# Designing an antibody Fv against Francisella ThiS

The target was the thiamine biosynthesis protein ThiS from Francisella: MRILFNEKELSFDNSLTITDLLKSQNFEYPCFAVMLNNSFIAKRSYSEVFLKNNDVVVTVQPMQGG

The starting Fv and first baseline, numbered sequentially along each chain (H: heavy, L: light, target residues unprefixed): VH: EVQLVESGGGLVQPGGSLRLSCAASGFTLSNYAMDWVRQAPGKGLEWVADVMSFIDVDIYNQRFKGRFTLSVDRSKNTLYLQMNSLRAEDTAVYYCARKSEGSTASAYWGQGTLVTVSS VL: DIQMTQSPSSLSASVGDRVTITCKASQDVLDDLAWYQQKPGKAPKLLIYSASSLQTGVPSRFSGSGSGTDFTLTISSLQPEDFATYYCQQDDPVDPTFGQGTKVEIK

In silico complex, binder last:
Amino acid sequence: MRILFNEKELSFDNSLTITDLLKSQNFEYPCFAVMLNNSFIAKRSYSEVFLKNNDVVVTVQPMQGG
Amino acid sequence: EVQLVESGGGLVQPGGSLRLSCAASGFTLSNYAMDWVRQAPGKGLEWVADVMSFIDVDIYNQRFKGRFTLSVDRSKNTLYLQMNSLRAEDTAVYYCARKSEGSTASAYWGQGTLVTVSS
Amino acid sequence: DIQMTQSPSSLSASVGDRVTITCKASQDVLDDLAWYQQKPGKAPKLLIYSASSLQTGVPSRFSGSGSGTDFTLTISSLQPEDFATYYCQQDDPVDPTFGQGTKVEIK
Repeated sequence: MRILFNEKELSFDNSLTITDLLKSQNFEYPCFAVMLNNSFIAKRSYSEVFLKNNDVVVTVQPMQGG
Repeated sequence: EVQLVESGGGLVQPGGSLRLSCAASGFTLSNYAMDWVRQAPGKGLEWVADVMSFIDVDIYNQRFKGRFTLSVDRSKNTLYLQMNSLRAEDTAVYYCARKSEGSTASAYWGQGTLVTVSS
Repeated sequence: DIQMTQSPSSLSASVGDRVTITCKASQDVLDDLAWYQQKPGKAPKLLIYSASSLQTGVPSRFSGSGSGTDFTLTISSLQPEDFATYYCQQDDPVDPTFGQGTKVEIK
């Protein structure tokens, strides 16, 4: 399975959730949102949403640069 | 000092349009997540929309079904809410808010602008 | 879709009283919960973020607790300036929703 995470291509042998992806990338959670294929996923859903081949995942913070 | 000043409210007939403004000072608006929140007279608070213009993302409360549109003028450091096809139930004070740097809570608020939709 | 239900809808209290307001979420909202104070004719003021963190400049008599679905705002010793309406909000940026409010009145 191949996905795009913050413009970086990642490959995985198994299906994984958004939670699993973020953990695999050592992503500590400041207050932010995740977009999956241009749709926002609420934080409470990260552990229940499974990624598919060619999914695009973007992490978002409530502010940038400051 | 962070300040938010809403304007553009007023009396409008049903089916009409208004554009609300939120002029920001003390920070660069496009670097922060911003909110619109409304409050009907004597009622509670209702979230309208979020904007994160630093990644070109807008999120809308689906109750408004595309009648409301966000935009940002970076040169004026101003957030806009375009409201179309207005209904009596859209009568409310509309607040602009900015989220805090370390959380998703809205730490800074304007004083609001009143929109009255009435024939 | 997340419904936030506050209890009570209103209360009467005296200066110096301990006041407790509850907020229940219809689904697990983790710790993404804020508390706001609003006085008539004024904008809301942030009191508590992330369920239990005190916003800068807010008096320490305000405290928040809870996680998941059950949250509490406590005012340990009510002051004259604390008579207001209080709102909880689950504040996930995707779908923020407010409680209906709790009005705290002088007895």

Every structure and binding outcome here came from computer prediction, and none was measured.

## 1. H:Ser103Asp/L:Leu30Ser

The complex bearing H:Ser103Asp/L:Leu30Ser was predicted to be looser than the baseline's. H:Ser103, in CDR-H3, had only brushed Pro62, while L:Leu30, in CDR-L1, had rested against Lys43. The variant could not be placed reliably. Adding charge beside a proline or shortening the leucine might have hurt, and we kept neither mutation.

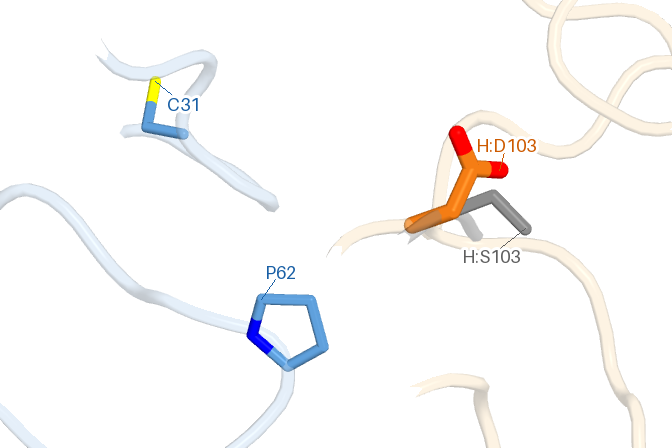
H:Ser103Asp near Cys31 and Pro62, with the old side chain gray, the new one orange and target residues blue. Throughout, dashed lines are the polar contacts of just the one model drawn; only those that persist from model to model count as bonds in the text.

## 2. H:Ile55Arg/L:Asp28Leu

Following H:Ile55Arg/L:Asp28Leu, the binder was expected to hold the target far less tightly. H:Ile55, in CDR-H2, had leaned on Val60, and L:Asp28, in CDR-L1, had grazed Arg44. No dependable pose emerged. Arginine is an awkward partner for valine, and leucine gave up a negative charge near Arg44, so either could have contributed.

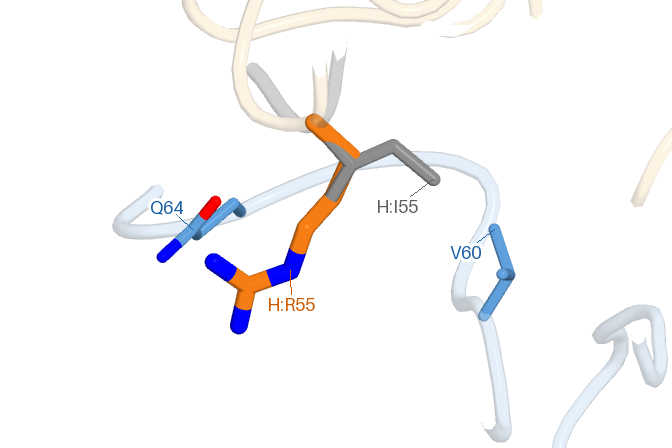
H:Ile55Arg near Val60 and Gln64, with the variant overlaid on the baseline pose.

## 3. H:Met52Leu/H:Ile59Leu

The H:Met52Leu/H:Ile59Leu variant probably bound about as strongly as the baseline in the prediction. Both original CDR-H2 residues had touched Phe40. H:Leu59 still did, while H:Leu52 met Phe32 instead. Each remained an aliphatic group against an aromatic ring, which may be why little changed. The baseline stood.

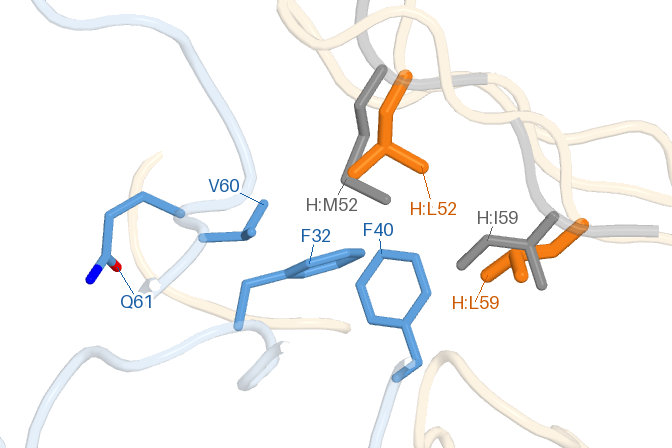
H:Met52Leu/H:Ile59Leu with Phe32, Phe40, Val60 and Gln61.

## 4. H:Asn31Leu

The target was modelled to associate about as readily with the H:Asn31Leu variant as with the baseline. In CDR-H1, H:Asn31 had formed a backbone-to-backbone hydrogen bond with Gln64. Leucine lost it and only skimmed Pro62 and Met63, while L:Leu30 picked up Arg44. So that bond seemed dispensable, or its loss was offset. We kept the asparagine.

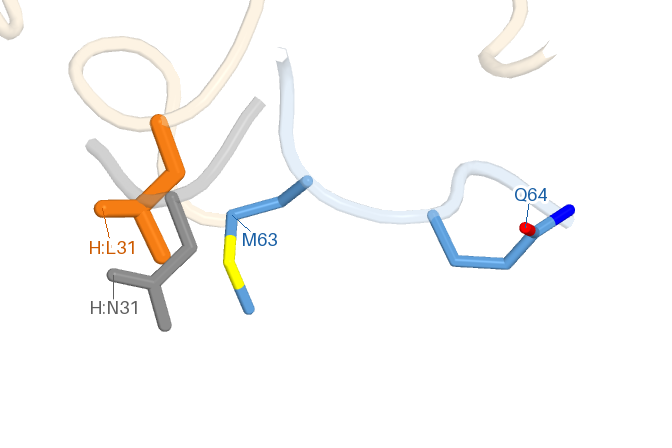
H:Asn31Leu beside Met63 and Gln64.

## 5. H:Phe54Asn

With H:Phe54Asn, the predicted complex was about as tight as the baseline's. This CDR-H2 ring had lain against Met63 and Gln64, whereas asparagine made no lasting contact. H:Val57 also lost Met35, and L:Leu30 gained Arg44. You might have expected a penalty, but the phenylalanine apparently contributed little overall. The baseline stayed.

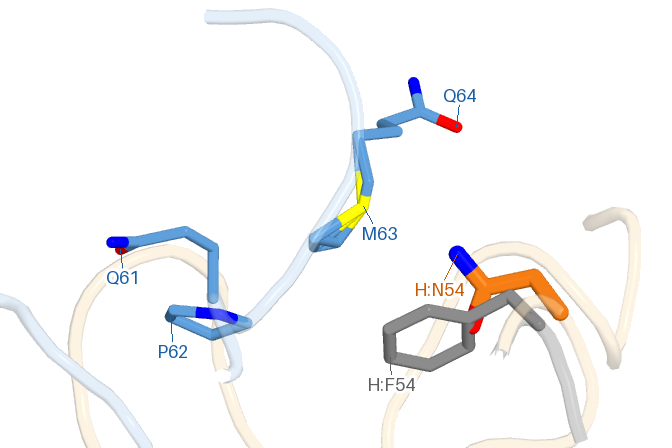
H:Phe54Asn beside Gln61, Pro62, Met63 and Gln64.

## 6. L:Asp95Trp

After L:Asp95Trp, the binder was predicted to grip the target less tightly. L:Asp95, in CDR-L3, had formed a salt bridge with Arg44, and the variant had no trustworthy pose. Was it the missing charge or the added bulk? This design alone could not tell us.

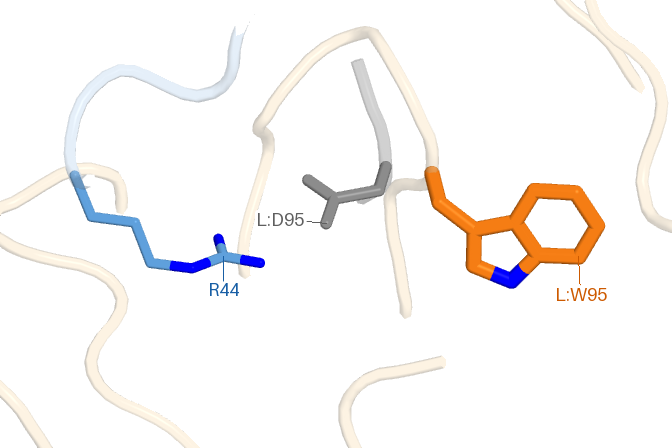
L:Asp95Trp beside Arg44.

## 7. L:Asp95Gln

The L:Asp95Gln variant was computed to bind less strongly than the baseline, and its placement was again uncertain. Glutamine is much closer to aspartate in size and can hydrogen-bond, but it is neutral. Together, the two designs suggested that the negative charge facing Arg44 was what mattered, and L:Asp95 stayed.

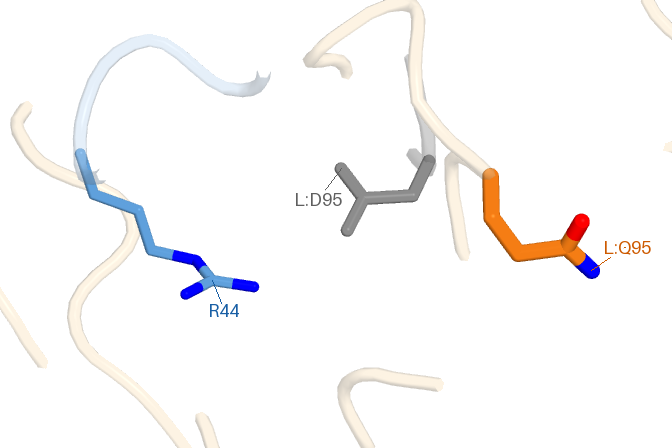
L:Asp95Gln beside Arg44.

## 8. H:Tyr32Phe/L:Asp92Thr

The target was predicted to associate far less readily with the H:Tyr32Phe/L:Asp92Thr variant. H:Tyr32, in CDR-H1, had pressed against Met63. L:Asp92, in CDR-L3, had touched Ala42 and hydrogen-bonded to the Lys43 backbone. With the tyrosine hydroxyl and the aspartate carboxylate both gone, no convincing pose remained, and we could not divide the blame.

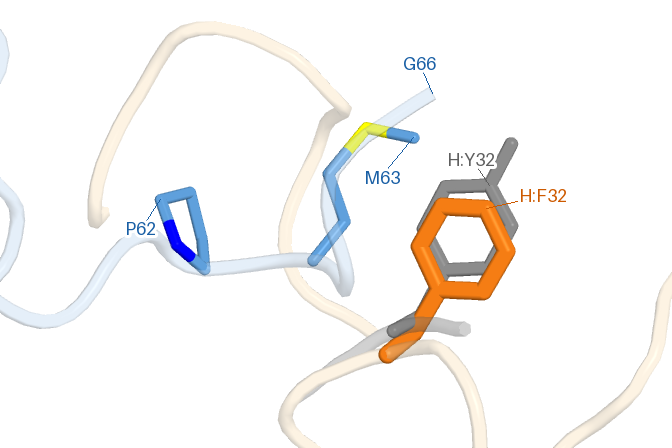
H:Tyr32Phe near Pro62, Met63 and Gly66.

## 9. H:Glu101Ile/L:Asp95Ser

The modelled complex with H:Glu101Ile/L:Asp95Ser was far looser than the baseline's. H:Glu101, in CDR-H3, had lain against Met63, and the variant's pose was unresolved. Serine again removed the charge opposite Arg44. The drop was larger than with either single mutation at L:Asp95, so the branched isoleucine may have added a cost.

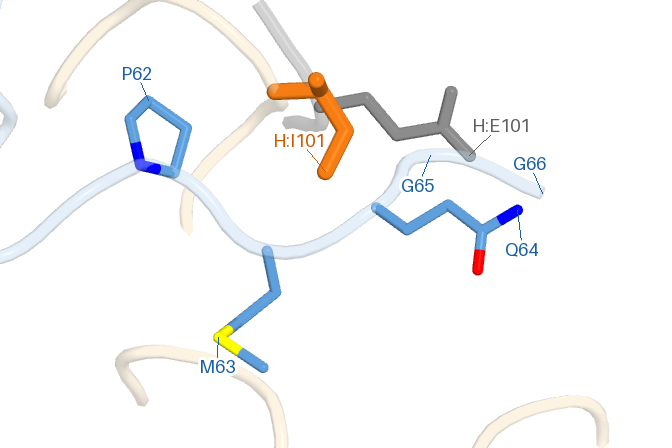
H:Glu101Ile near the target stretch from Pro62 to Gly66.

## 10. H:Phe54Tyr/H:Thr104Phe

Following H:Phe54Tyr/H:Thr104Phe, the binder was expected to hold the target more tightly. Tyrosine kept the contacts with Met63 and Gln64 and added hydrogen bonds to the backbone of Gln61 and Pro62, presumably through its hydroxyl. In CDR-H3, H:Thr104 had barely reached Cys31 and Lys43, but phenylalanine settled against Cys31, Phe32, Ala33, Gln61 and Pro62. L:Pro93 also gained contact with Ala33.

The new ring appeared to cover a largely nonpolar patch that threonine had left open. Either mutation could explain the gain, and the pair became our baseline.

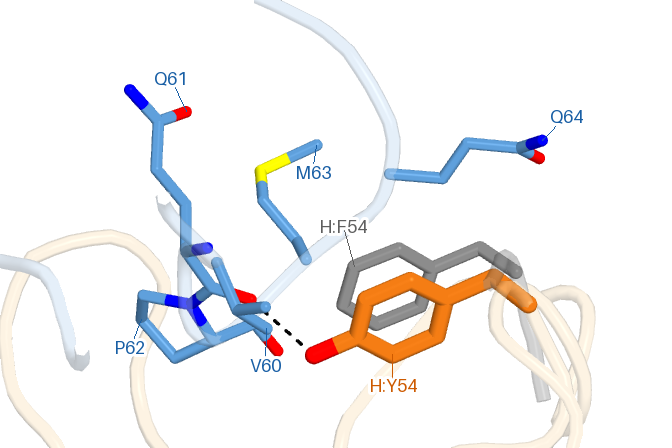
H:Phe54Tyr beside the target stretch from Val60 to Gln64.

## 11. H:Ile59Leu/H:Glu101Met

The H:Ile59Leu/H:Glu101Met variant was predicted to bind less strongly than this new baseline. Leucine still met Phe40, methionine still met Met63, and H:Tyr54 gained contact with Pro62, so the contacts did not explain the loss. H:Ile59Leu had been tolerated in design 3, which cast suspicion on losing the glutamate without proving it. We kept neither.

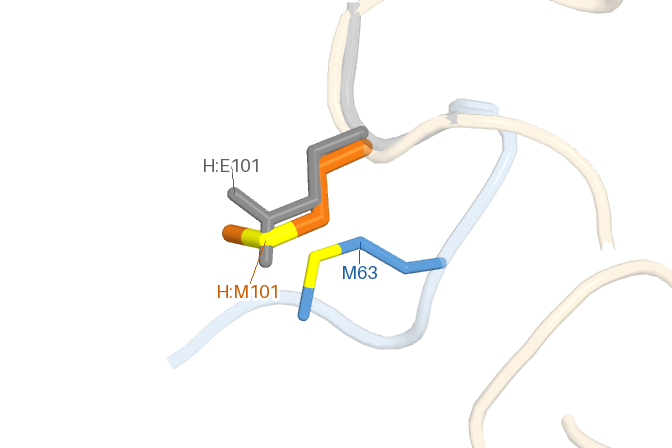
H:Glu101Met beside Met63.

## 12. L:Ser53Thr/L:Pro93Ile

The target was computed to associate more readily with the L:Ser53Thr/L:Pro93Ile variant. Neither serine nor threonine at this CDR-L2 position made a persistent contact. In CDR-L3, proline had touched Ala33, and isoleucine reached both Ala33 and Phe40. That extra hydrophobic contact was the likelier explanation, although it was never tested alone. Both mutations joined the baseline.

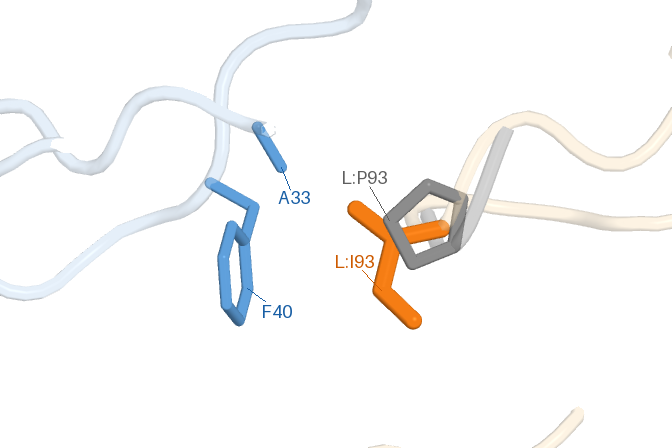
L:Pro93Ile with Ala33 and Phe40.

## 13. H:Tyr54Arg/H:Ile55Met

The complex bearing H:Tyr54Arg/H:Ile55Met was predicted to be looser than the baseline's. Arginine kept contact with Gln64 but lost Met63 and the tyrosine's backbone hydrogen bonds. Methionine retained Val60 and reached Gln64, and H:Asn31 gained Gly65. Those additions apparently did not make up for the lost bonds, though methionine may have carried its own cost. The baseline held.

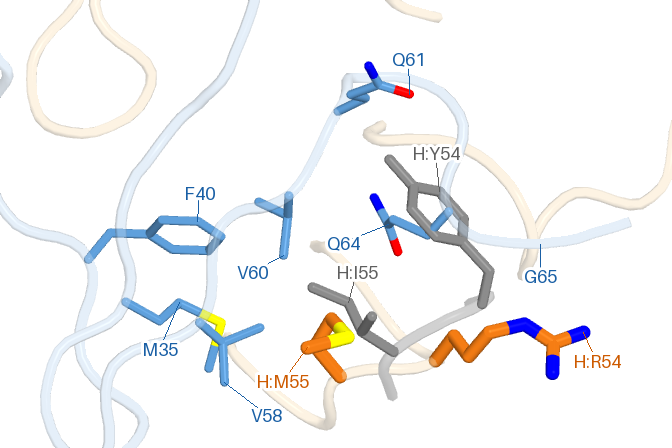
H:Tyr54Arg/H:Ile55Met near Met35, Phe40, Val60, Gln61, Gln64 and Gly65.

## 14. H:Ile59Phe/L:Asp28Tyr

After H:Ile59Phe/L:Asp28Tyr, predicted binding was far weaker. H:Ile59 had sat against Phe40 and L:Asp28 at the fringe of Arg44, and the variant could not be positioned with confidence. A ring may have crowded a site that accepted isoleucine or leucine. But this was also the second large drop involving L:Asp28, so its charge might have mattered. Both residues stayed as they were.

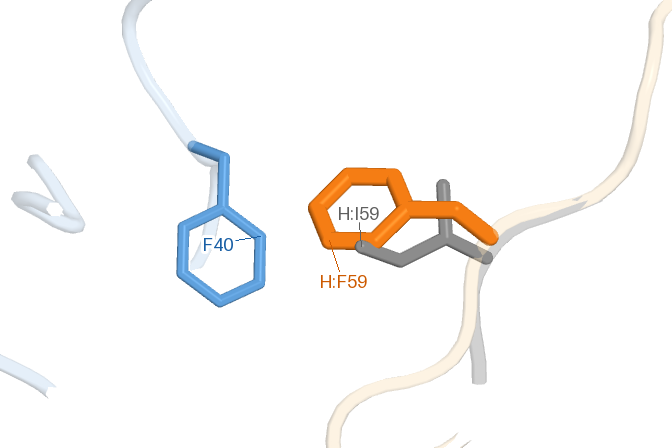
H:Ile59Phe beside Phe40, with the variant overlaid on the baseline pose.

## 15. L:Asp32Leu

The L:Asp32Leu variant was modelled to bind more strongly than the baseline. This CDR-L1 aspartate had formed a salt bridge with Lys43. Leucine lay against that lysine instead, and L:Leu30 gained Arg44. Why would giving up a salt bridge help? Lysine has a long hydrocarbon stem, and covering it may have paid better than stripping water from two charges to pair them. We carried this mutation forward.

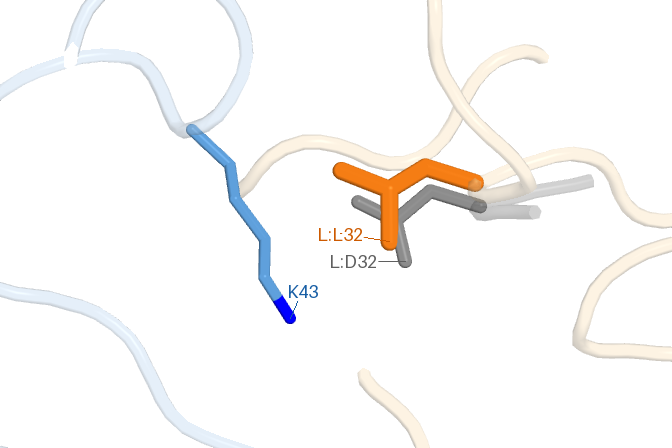
L:Asp32Leu beside Lys43.

## 16. H:Ser103Lys

The target was predicted to associate far less readily with the H:Ser103Lys variant. Serine had lightly touched Cys31 and Pro62, and lysine only grazed Pro62. The larger changes lay elsewhere. H:Tyr54 gained a hydrogen bond to the Met63 backbone and L:Gln27 one to Arg44, but Arg44 lost both L:Leu30 and its salt bridge with L:Asp95. The long, charged side chain may have shifted the whole binder, so serine stayed.

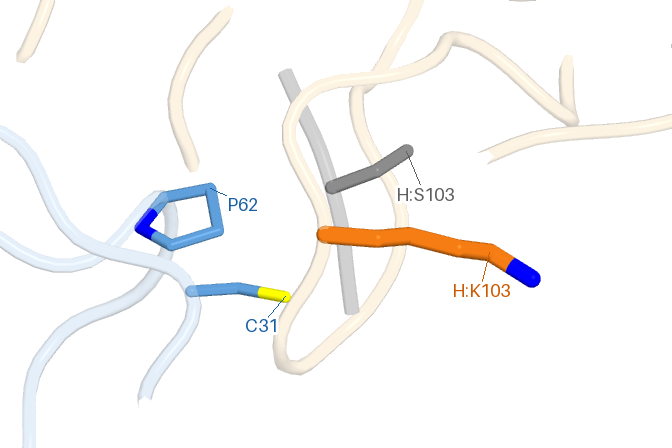
H:Ser103Lys near Cys31 and Pro62.

## 17. H:Val57Ile/H:Ser103Asn

With H:Val57Ile/H:Ser103Asn, the computed complex was looser than the baseline's. In CDR-H2, isoleucine touched Met35 and Phe40 as valine had, and asparagine, like serine, just brushed Cys31 and Pro62. L:Asp92 even gained contact with Lys43 and a salt bridge to Arg44, so the contacts offered no clear explanation. Every design that enlarged H:Ser103 had fared worse, hinting at limited room, although only lysine was tried alone. We kept neither mutation.

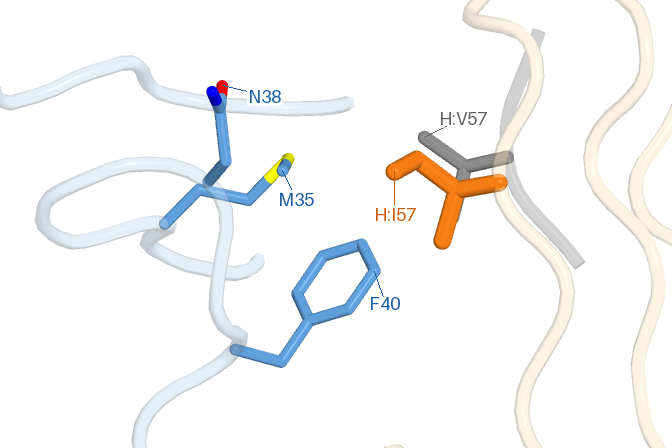
H:Val57Ile near Met35, Asn38 and Phe40.

## What the predictions favored

The best was design 15, carrying H:Phe54Tyr/H:Thr104Phe/L:Asp32Leu/L:Ser53Thr/L:Pro93Ile. It had a confidently modelled interface and was predicted to bind far better than the starting Fv.

Its sequence was: VH: EVQLVESGGGLVQPGGSLRLSCAASGFTLSNYAMDWVRQAPGKGLEWVADVMSYIDVDIYNQRFKGRFTLSVDRSKNTLYLQMNSLRAEDTAVYYCARKSEGSFASAYWGQGTLVTVSS VL: DIQMTQSPSSLSASVGDRVTITCKASQDVLDLLAWYQQKPGKAPKLLIYSASTLQTGVPSRFSGSGSGTDFTLTISSLQPEDFATYYCQQDDIVDPTFGQGTKVEIK

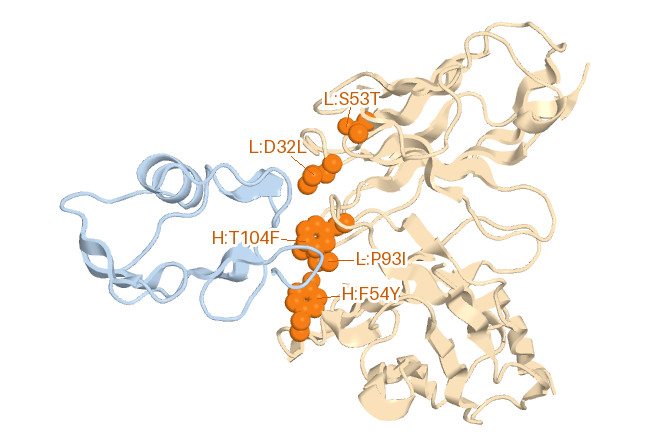
The whole final complex, with the target pale blue, the binder pale orange and side chains that differ from the start as orange spheres.

So what did this target want? The predictions favored hydrophobic cover over its nonpolar surface. H:Phe104 spanned Cys31 to Ala33, Gln61 and Pro62, and H:Ile55 met Val60. Medium-sized nonpolar side chains surrounded Phe40: H:Met52, H:Val57, H:Ile59, L:Ile93 and L:Val94.

Along the stretch from Gln61 to Gln64, they favored a ring that could also hydrogen-bond to the backbone, as H:Tyr54 did. H:Asn31 and H:Ala33 added backbone bonds, while H:Tyr32 and H:Glu101 sat against Met63.

The target's two neighboring basic residues called for different partners. At Arg44 the predictions favored an acid, L:Asp95. At Lys43 they favored leucine, L:Leu32, alongside L:Leu30 and with L:Asp92 bonding to the backbone.

The clearest things to avoid were neutralizing L:Asp95 and putting lysine at H:Ser103. On the weaker evidence of paired mutations, the predictions also argued against other enlargements of H:Ser103, arginine at H:Tyr54 or H:Ile55, a ring at H:Ile59, and replacing L:Asp28, L:Asp92 or H:Glu101.